The target was a PqqD family protein from an unclassified Sphingomonas.

Target sequence: MDIAPDAIIVRTSEALATEVDGEVVLIRIEDGVYFGLDQIGTEIWRRLAAPKQVSVLFEELREHFEGDSGRIEQETLAFLAELAENRLVLPA

Starting nanobody, numbered sequentially along the chain: QVQLQESGGGLVQAGGSLRLSCAVSGSISSFYNVGWYRQAPGKQREFVASIYDDGSTKYRDSVKGRFTISRDNAKNTVYLQMNSLKPEDTAVYYCNAIEKVAHIWRVDGHYWGQGTQVTVSS

In silico complex, binder last:
């Protein structure tokens, strides 16, 4: 994980998003590859509708999800890193 | 590398039962879903049943009430209990899984087993 808490993350403009049964599906425009997000991934994605500082995202998710704060942050960072690796988000 | 190994197929009379097993390599918790498809000669491969990471299940309408999908996380195995079997259930049954990484899965990320033959005689 190489995403700092003060980093600002934005959604790519090069993917289309839709929802199927309450879960987000993304289509990367450059090659047409489809990605599905589970319920947790979907909630995080919705909070990226506008540029979001990672530390602010952590605060929002801690208030939204029940559970250990450290695990929430770790899973959120892993999710953001995976999105970035697939060019679905980028730094602002 | 993900590997799926089916077992439990065979010949059975109509009205009988079989239990299919799909052993997955690694941890079963690494998958968005694990499930079963089937293909009869001359037909398209069709969905049968799936179990998702949250424990929810989905079934093809024609098997609902007769087939039950379940999993054993400790054994990294998914089961398909097939009761009240009919000749039209005759097919090669394939285990299918979609890997999930950090709450994300890819549509083209399907893994398939080699299949197990189920033959239901009348």
């Amino acid at each position: 994980m190489d995403i700092a808490p003060d980093a600002i993350i934005v959604r790519t403009s090069e993917a289309l998003a839709t929802e199927v049964d309450g879960e987000v599906v993304l289509i990367r425009i450059e090659d047409g590859v489809y990605f599905g997000l589970d319920q947790i991934g979907t909630e995080i994605w919705r909070r990226l509708a506008a540029p979001k500082q990672v530390s602010v995202l952590f605060e929002e998710l801690r208030e939204h999800f029940e559970g250990d704060s450290g695990r929430i942050e770790q899973e959120t960072l892993a999710f953001l890193a995976e999105l970035a690796e697939n060019r679905l988000v980028l730094p602002a | 590398q993900v590997q799926l190994q089916e077992s439990g197929g065979g010949l059975v009379q109509a009205g009988g039962s079989l239990r299919l097993s799909c052993a997955v390599s690694g941890s079963i918790s690494s998958f968005y879903n694990v499930g079963w498809y089937r293909q009869a000669p001359g037909k398209q491969r069709e969905f049968v049943a799936s179990i998702y990471d949250d424990g929810s299940t989905k079934y093809r309408d024609s098997v609902k009430g007769r087939f039950t999908i379940s999993r054993d996380n400790a054994k990294n195995t998914v089961y398909l209990q097939m009761n009240s079997l009919k000749p039209e259930d005759t097919a090669v049954y394939y285990c299918n899984a979609i890997e999930k990484v950090a709450h994300i899965w890819r549509v083209d990320g399907h893994y398939w087993g080699q299949g197990t033959q189920v033959t239901v005689s009348s």

All structures and binding effects described here were predicted by a model, and experiments might show otherwise.

The first mutant carried R106L in CDR3 of the binder, and predicted binding improved. Arg106 had rested on target Phe35 but lay close to the like charge of target Arg28. Leucine kept the Phe35 contact without that charge, which probably explained the gain. Nearby, binder Trp105 gained contacts with target Leu37 and Asp38, and binder Val107 with Phe35. This mutant became the incumbent.

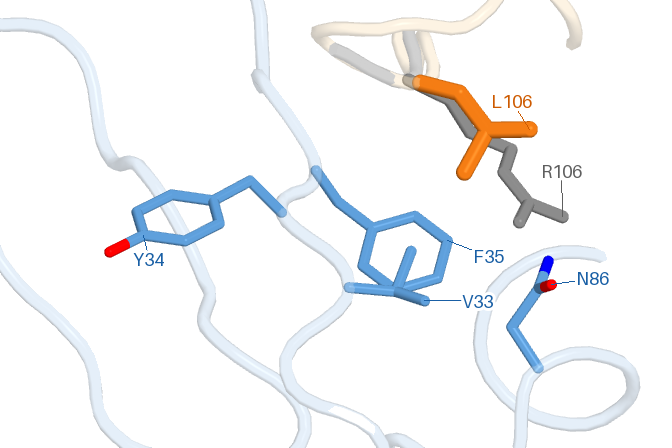
R106L is shown near target Val33, Tyr34 and Phe35, with the old side chain in gray, the new one in orange and target residues in blue. Throughout, dashed lines are the polar contacts of just the one model drawn; the text goes by what most predictions agree on, which may be fewer bonds.

With W105E/L106F, the binder was predicted to bind far less avidly, and no reliable complex was obtained. In the incumbent, Trp105 shared a backbone hydrogen bond with target Gly36 and covered Gly36, Leu37 and Asp38. Glutamate would replace that broad ring with a negative charge near Asp38, while phenylalanine would add bulk against Phe35. Either could have been responsible.

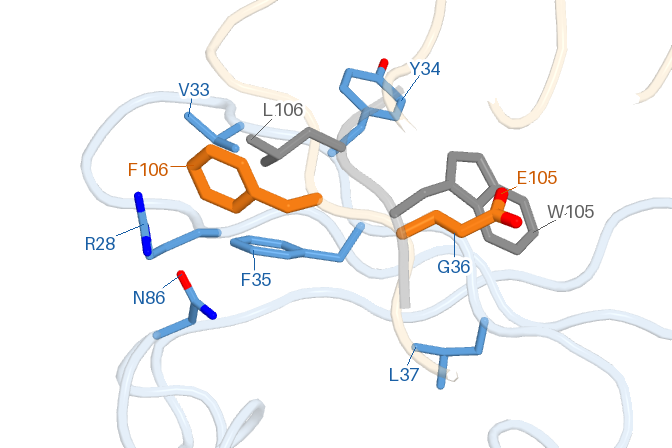
W105E/L106F is shown with target Phe35, Gly36, Leu37 and Arg28.

Compared with the incumbent, W105Y/L106P produced looser modelled binding. Tyr105 retained the backbone bond to target Gly36 and the packing against Gly36 and Leu37, though not against Asp38. Pro106 gave up the Phe35 contact and only grazed target Tyr34. Proline is poorly suited to a segment that pairs with a strand, making it the likelier cause, although the mutations were not separated.

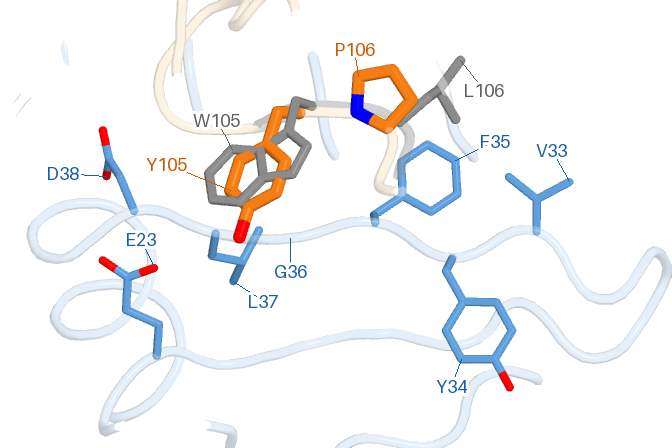
W105Y/L106P is shown along target residues Val33 to Asp38.

With K100R, the complex appeared far more loosely bound in the prediction. Binder Lys100, in CDR3, had formed a salt bridge with Asp38 in a target loop. Arginine conserved the charge, yet the mutant could not be placed with confidence. Its larger, flat guanidinium group may have fitted poorly, but the contacts did not explain so large a loss.

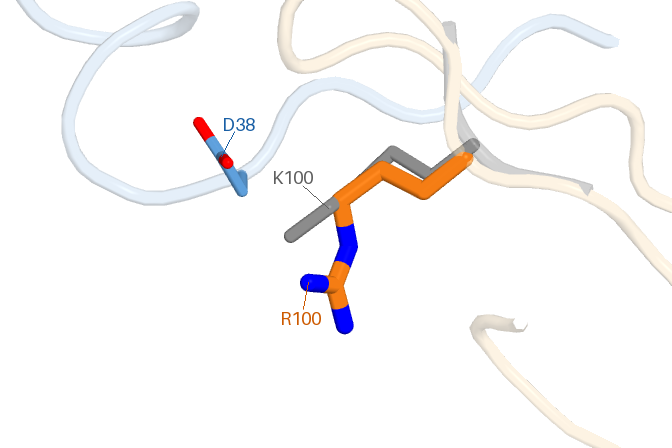
K100R is shown beside target Asp38.

When V101N/W105L was engineered into the binder, the model made it a far looser partner, with no dependable binding position. Binder Val101 had lain against Glu82 on a target helix. Asparagine made that position polar, and leucine removed the flat aromatic surface over target Gly36. Both changes plausibly weakened packing, in unknown proportion.

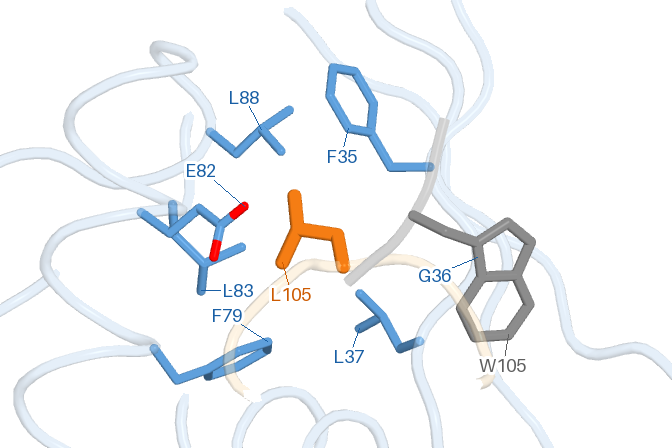
W105L is shown with surrounding target residues, including Phe35, Gly36 and Leu37.

When I104T was applied, predicted contact with the target weakened sharply and the binder's placement became uncertain. Binder Ile104 had occupied a largely hydrophobic site between Phe35 and Leu37 on the target strand and Phe79, Glu82 and Leu83 on the helix. Threonine is also branched, but smaller and polar. The result suggested that this site anchored CDR3 and needed a well-fitting nonpolar side chain.

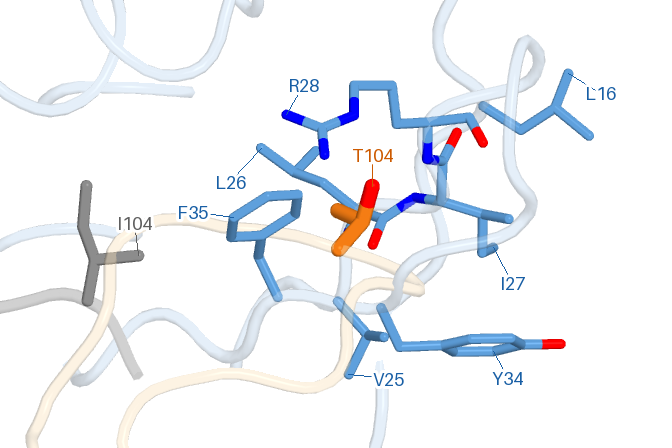
I104T, laid onto the earlier design's pose, is shown with target Val25, Ile27, Tyr34 and Phe35.

In the case of V101L/W105S, predicted binding suffered heavily, and the model found no convincing complex. Leucine kept position 101 nonpolar but changed the shape presented to target Glu82. Serine left little side chain to cover target Gly36, Leu37 and Asp38. Loss of the ring was again a plausible cause, though it had not been tested alone.

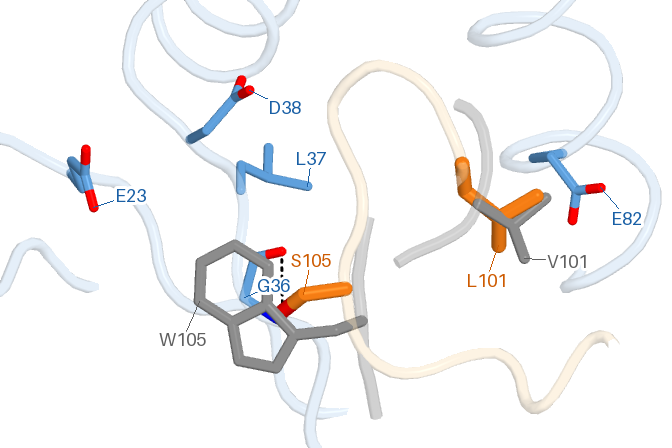
V101L/W105S is shown with target Gly36, Leu37, Asp38 and Glu82.

With D54G/K100L/W105Y, the binder was expected to bind more avidly. Position 54, in CDR2, had no persistent target contact before or after, although the mutation removed a negative charge from a binder facing an acidic surface. Leu100 replaced the salt bridge to target Asp38 with packing, and Tyr105 kept the backbone bond to Gly36 and the contacts with Gly36 and Leu37.

Elsewhere, binder Tyr32 gained a hydrogen bond to target Glu23 and a contact with Asp38, and binder Lys58 formed a salt bridge with target Asp21. This wider interface may have accounted for the gain, which could not be assigned to one mutation. All three were carried forward with R106L as the incumbent.

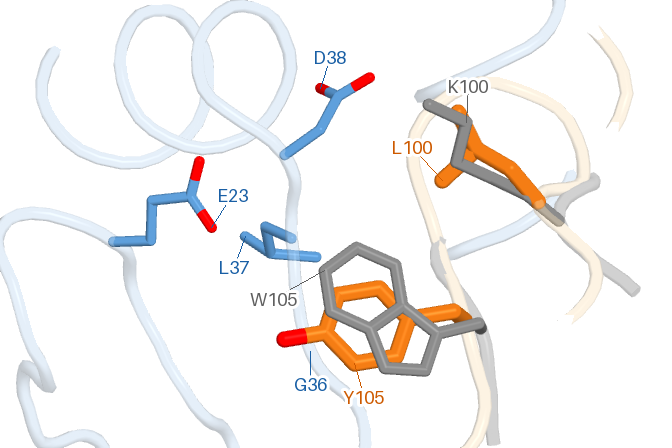
K100L and W105Y are shown with target Glu23, Gly36, Leu37 and Asp38.

Relative to the new incumbent, Y32W/Y105F gave looser computed binding. Trp32, in CDR1, lost the hydrogen bond to target Glu23 and only brushed Glu23 and Asp38. Phe105 made the same contacts as tyrosine, while the salt bridge from binder Lys58 to target Asp21 disappeared. The contacts pointed toward position 32, without excluding a role for the Tyr105 hydroxyl.

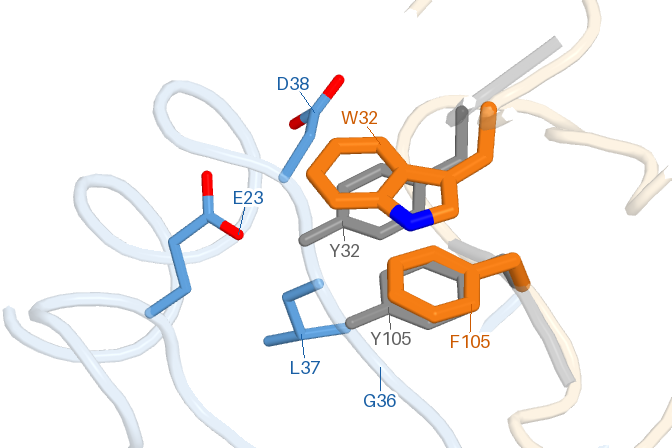
Y32W/Y105F is shown with target Glu23, Gly36, Leu37 and Asp38.

With Y32D, the modelled complex seemed much more loosely bound. Aspartate lost both the hydrogen bond to target Glu23 and the packing against Asp38, and it placed a negative charge close to Glu23. This single mutation supported the view that position 32 benefited from a neutral hydrogen-bond donor able to reach the target carboxylate.

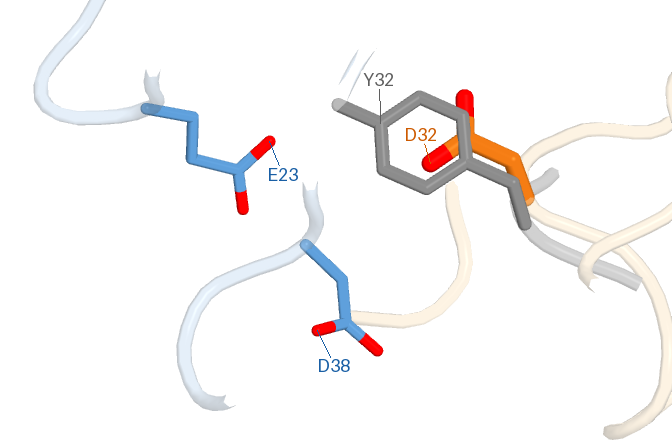
Y32D is shown near target Glu23 and Asp38.

Introducing V101S/I104T/Y105D made the binder a much looser predicted partner, without a trustworthy binding arrangement. Side chains that had packed against target Glu82, the site around Phe35 and Phe79, and the surface at Gly36 all became smaller and more polar. I104T had been enough for such a loss earlier, so little could be learned about the other two mutations.

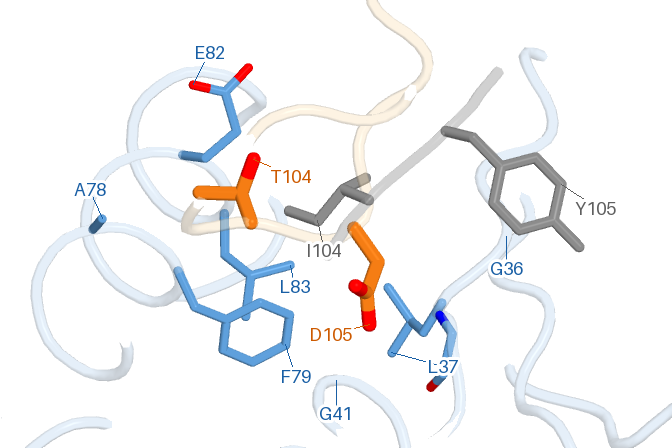
I104T and Y105D, laid onto the earlier design's pose, are shown with target Gly36, Leu37, Asp38, Phe79 and Leu83.

When D53G/L100P/A102M was applied, computed contact weakened greatly and no well-defined complex emerged. Removing binder Asp53 should have eased its repulsion with target Asp38. However, proline at position 100, where leucine had touched Asp38, may have distorted the CDR3 backbone, and methionine may have been too large where Ala102 had met target Ala78. These effects could not be separated.

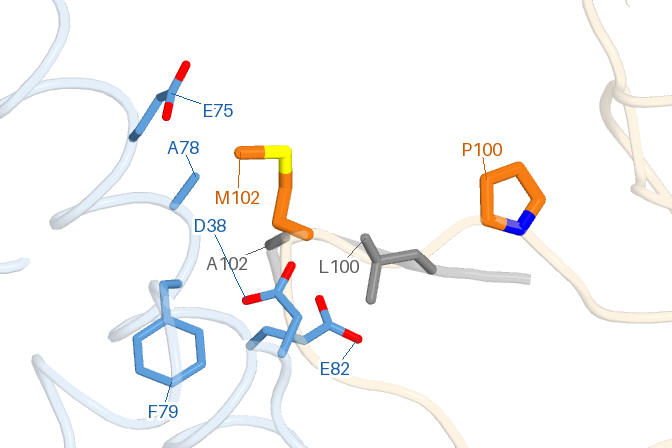
L100P and A102M are shown with target Asp38, Glu75, Ala78, Phe79 and Glu82.

For I28L/E99P, predicted binding improved. Neither binder position, 28 in CDR1 or 99 in CDR3, touched the target consistently before or after, so the contacts did not explain the gain. Proline may have stiffened the base of CDR3 in a useful conformation, or losing the glutamate may have reduced long-range repulsion from the acidic target. A contribution from Leu28 was also possible. Both mutations joined the incumbent.

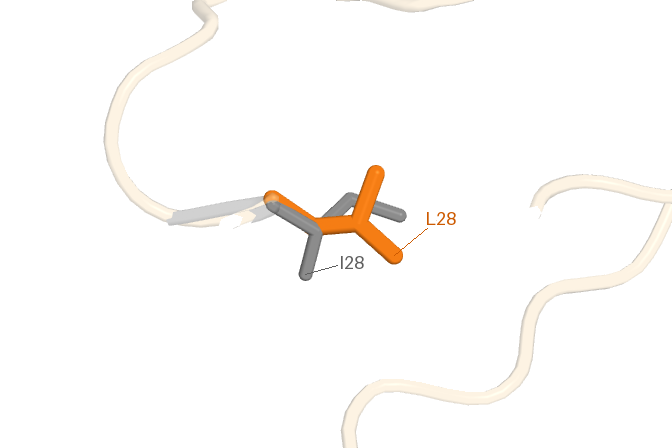
I28L is shown, with no target residue near enough to be drawn.

With A102I/H103R/I104M, the binder was predicted to bind much less avidly. Ile102 extended its contacts from target Ala78 to Phe79 and Glu82, and Met104 touched the same residues as isoleucine. His103 had donated hydrogen bonds to target Asp38 and Glu75; arginine formed salt bridges instead, keeping the backbone bond to Asp38 and the packing against Asp38, Ile40 and Phe79.

Binder Tyr32 and Leu100, however, both lost contact with Asp38. The larger side chains may together have displaced neighboring parts of the binder, outweighing any benefit from the added charge pairing.

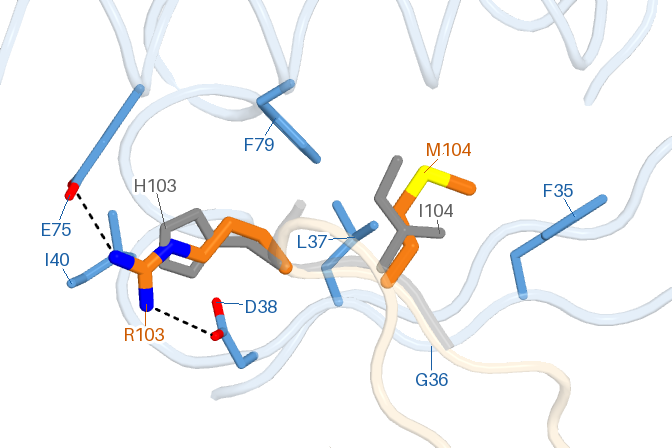
H103R and I104M are shown with target Phe35, Leu37, Asp38, Ile40, Glu75 and Phe79.

Against the incumbent, Y105D/L106P produced far looser predicted binding, and the binder's position was unresolved. Aspartate exchanged the ring over target Gly36 and Leu37 for a charge near Asp38, and proline replaced the leucine on Phe35. Each mutation had appeared in an earlier unfavorable combination, consistent with a preference for aromatic and nonpolar packing along this strand.

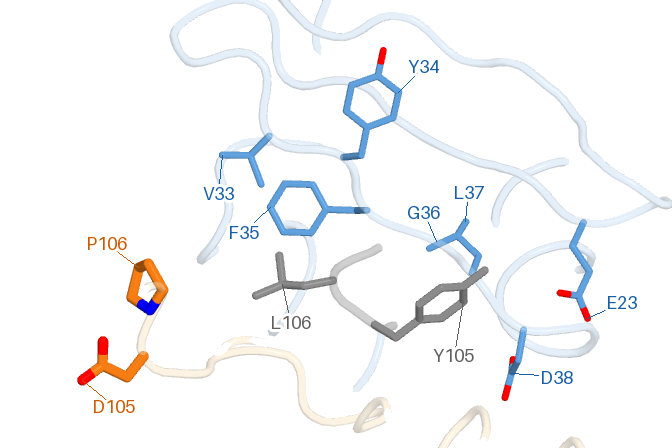
Y105D/L106P, laid onto the earlier design's pose, is shown along target residues Val33 to Asp38.

With L100K, the modelled complex seemed about as tightly bound as the incumbent, which was retained. The restored lysine formed a salt bridge with target Asp38 in place of leucine's packing. Either interaction apparently served, suggesting that the earlier gain from D54G/K100L/W105Y owed more to the other two mutations.

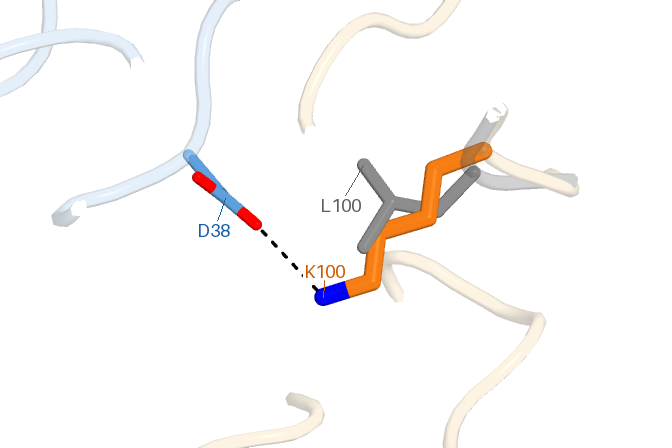
L100K is shown beside target Asp38.

Engineering D53Q/L100P into the binder yielded a far looser partner in the model, with no credible placement. Glutamine removed the negative charge near target Asp38, and proline replaced the leucine that had touched it. Both mutants containing Pro100 fared poorly, suggesting a backbone constraint, but both also lacked Asp53, so a need for that residue could not be excluded.

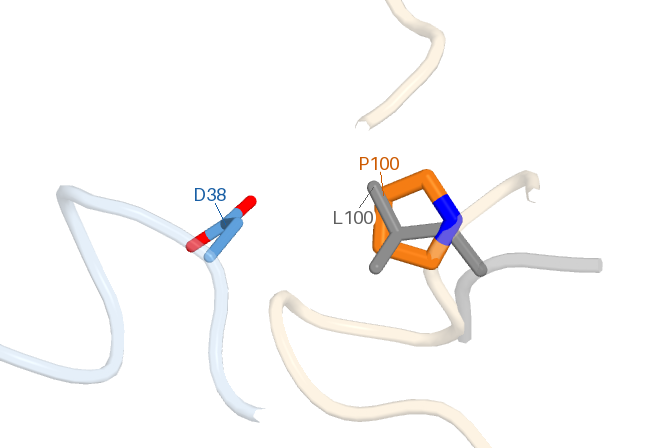
L100P is shown next to target Asp38.

When Y32Q/L100R/V107L was applied, predicted contact weakened markedly and the complex was poorly defined. Glutamine removed the ring whose hydroxyl had reached target Glu23. Leucine replaced Val107, which had shared a backbone hydrogen bond with target Tyr34 and rested against Tyr34 and Phe35. Arginine at position 100 had already been damaging alone, so the other mutations could not be judged individually.

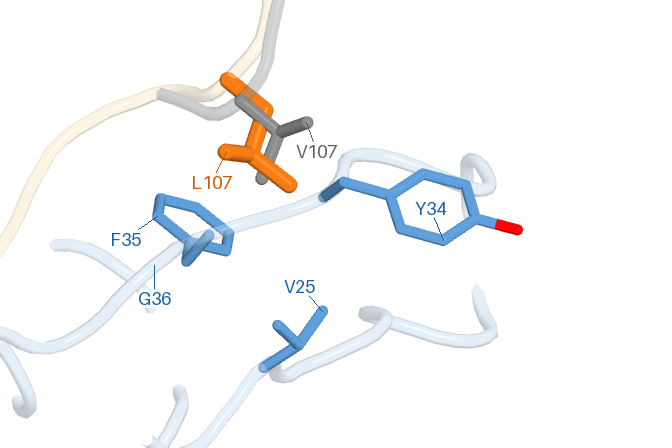
V107L is shown with target Val25, Tyr34, Phe35 and Gly36.

The best design overall carried I28L/D54G/E99P/K100L/W105Y/R106L. It was predicted to bind far better than the starting nanobody, and its interface was modelled with confidence.

Final sequence: QVQLQESGGGLVQAGGSLRLSCAVSGSLSSFYNVGWYRQAPGKQREFVASIYDGGSTKYRDSVKGRFTISRDNAKNTVYLQMNSLKPEDTAVYYCNAIPLVAHIYLVDGHYWGQGTQVTVSS

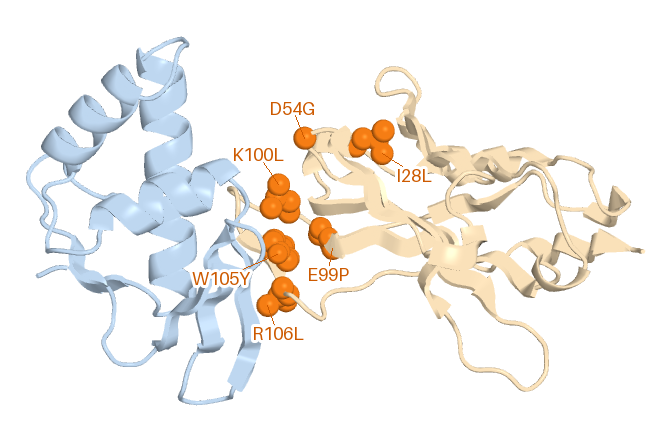
The whole final complex is shown with the target in pale blue, the binder in pale orange and side chains differing from the start as orange spheres.

For this target, the predictions favored a CDR3 that ran along the target strand, with backbone hydrogen bonds from binder positions 103, 105 and 107 to target Asp38, Gly36 and Tyr34. Preferred side chains were isoleucine at 104 in the hydrophobic site, an aromatic ring at 105 over Gly36, and leucine rather than arginine at 106, near target Phe35 and Arg28. His103 linked Asp38 and Glu75, while compact Val101 and Ala102 met the helix, although none of these was varied alone. Position 100 accepted leucine or lysine. Outside CDR3, Tyr32 and Lys58 engaged the target's acidic Glu23 and Asp21.

The predictions disfavored a negative charge at binder position 32, arginine at 100 and threonine at 104. With less certainty, because they were tested only in combinations, they also disfavored nonaromatic residues at 105, proline at 100 or 106, and joint replacement of positions 102 to 104 with bulkier or longer side chains. Overall, they favored close shape matching and fewer like-charge encounters over the addition of salt bridges alone.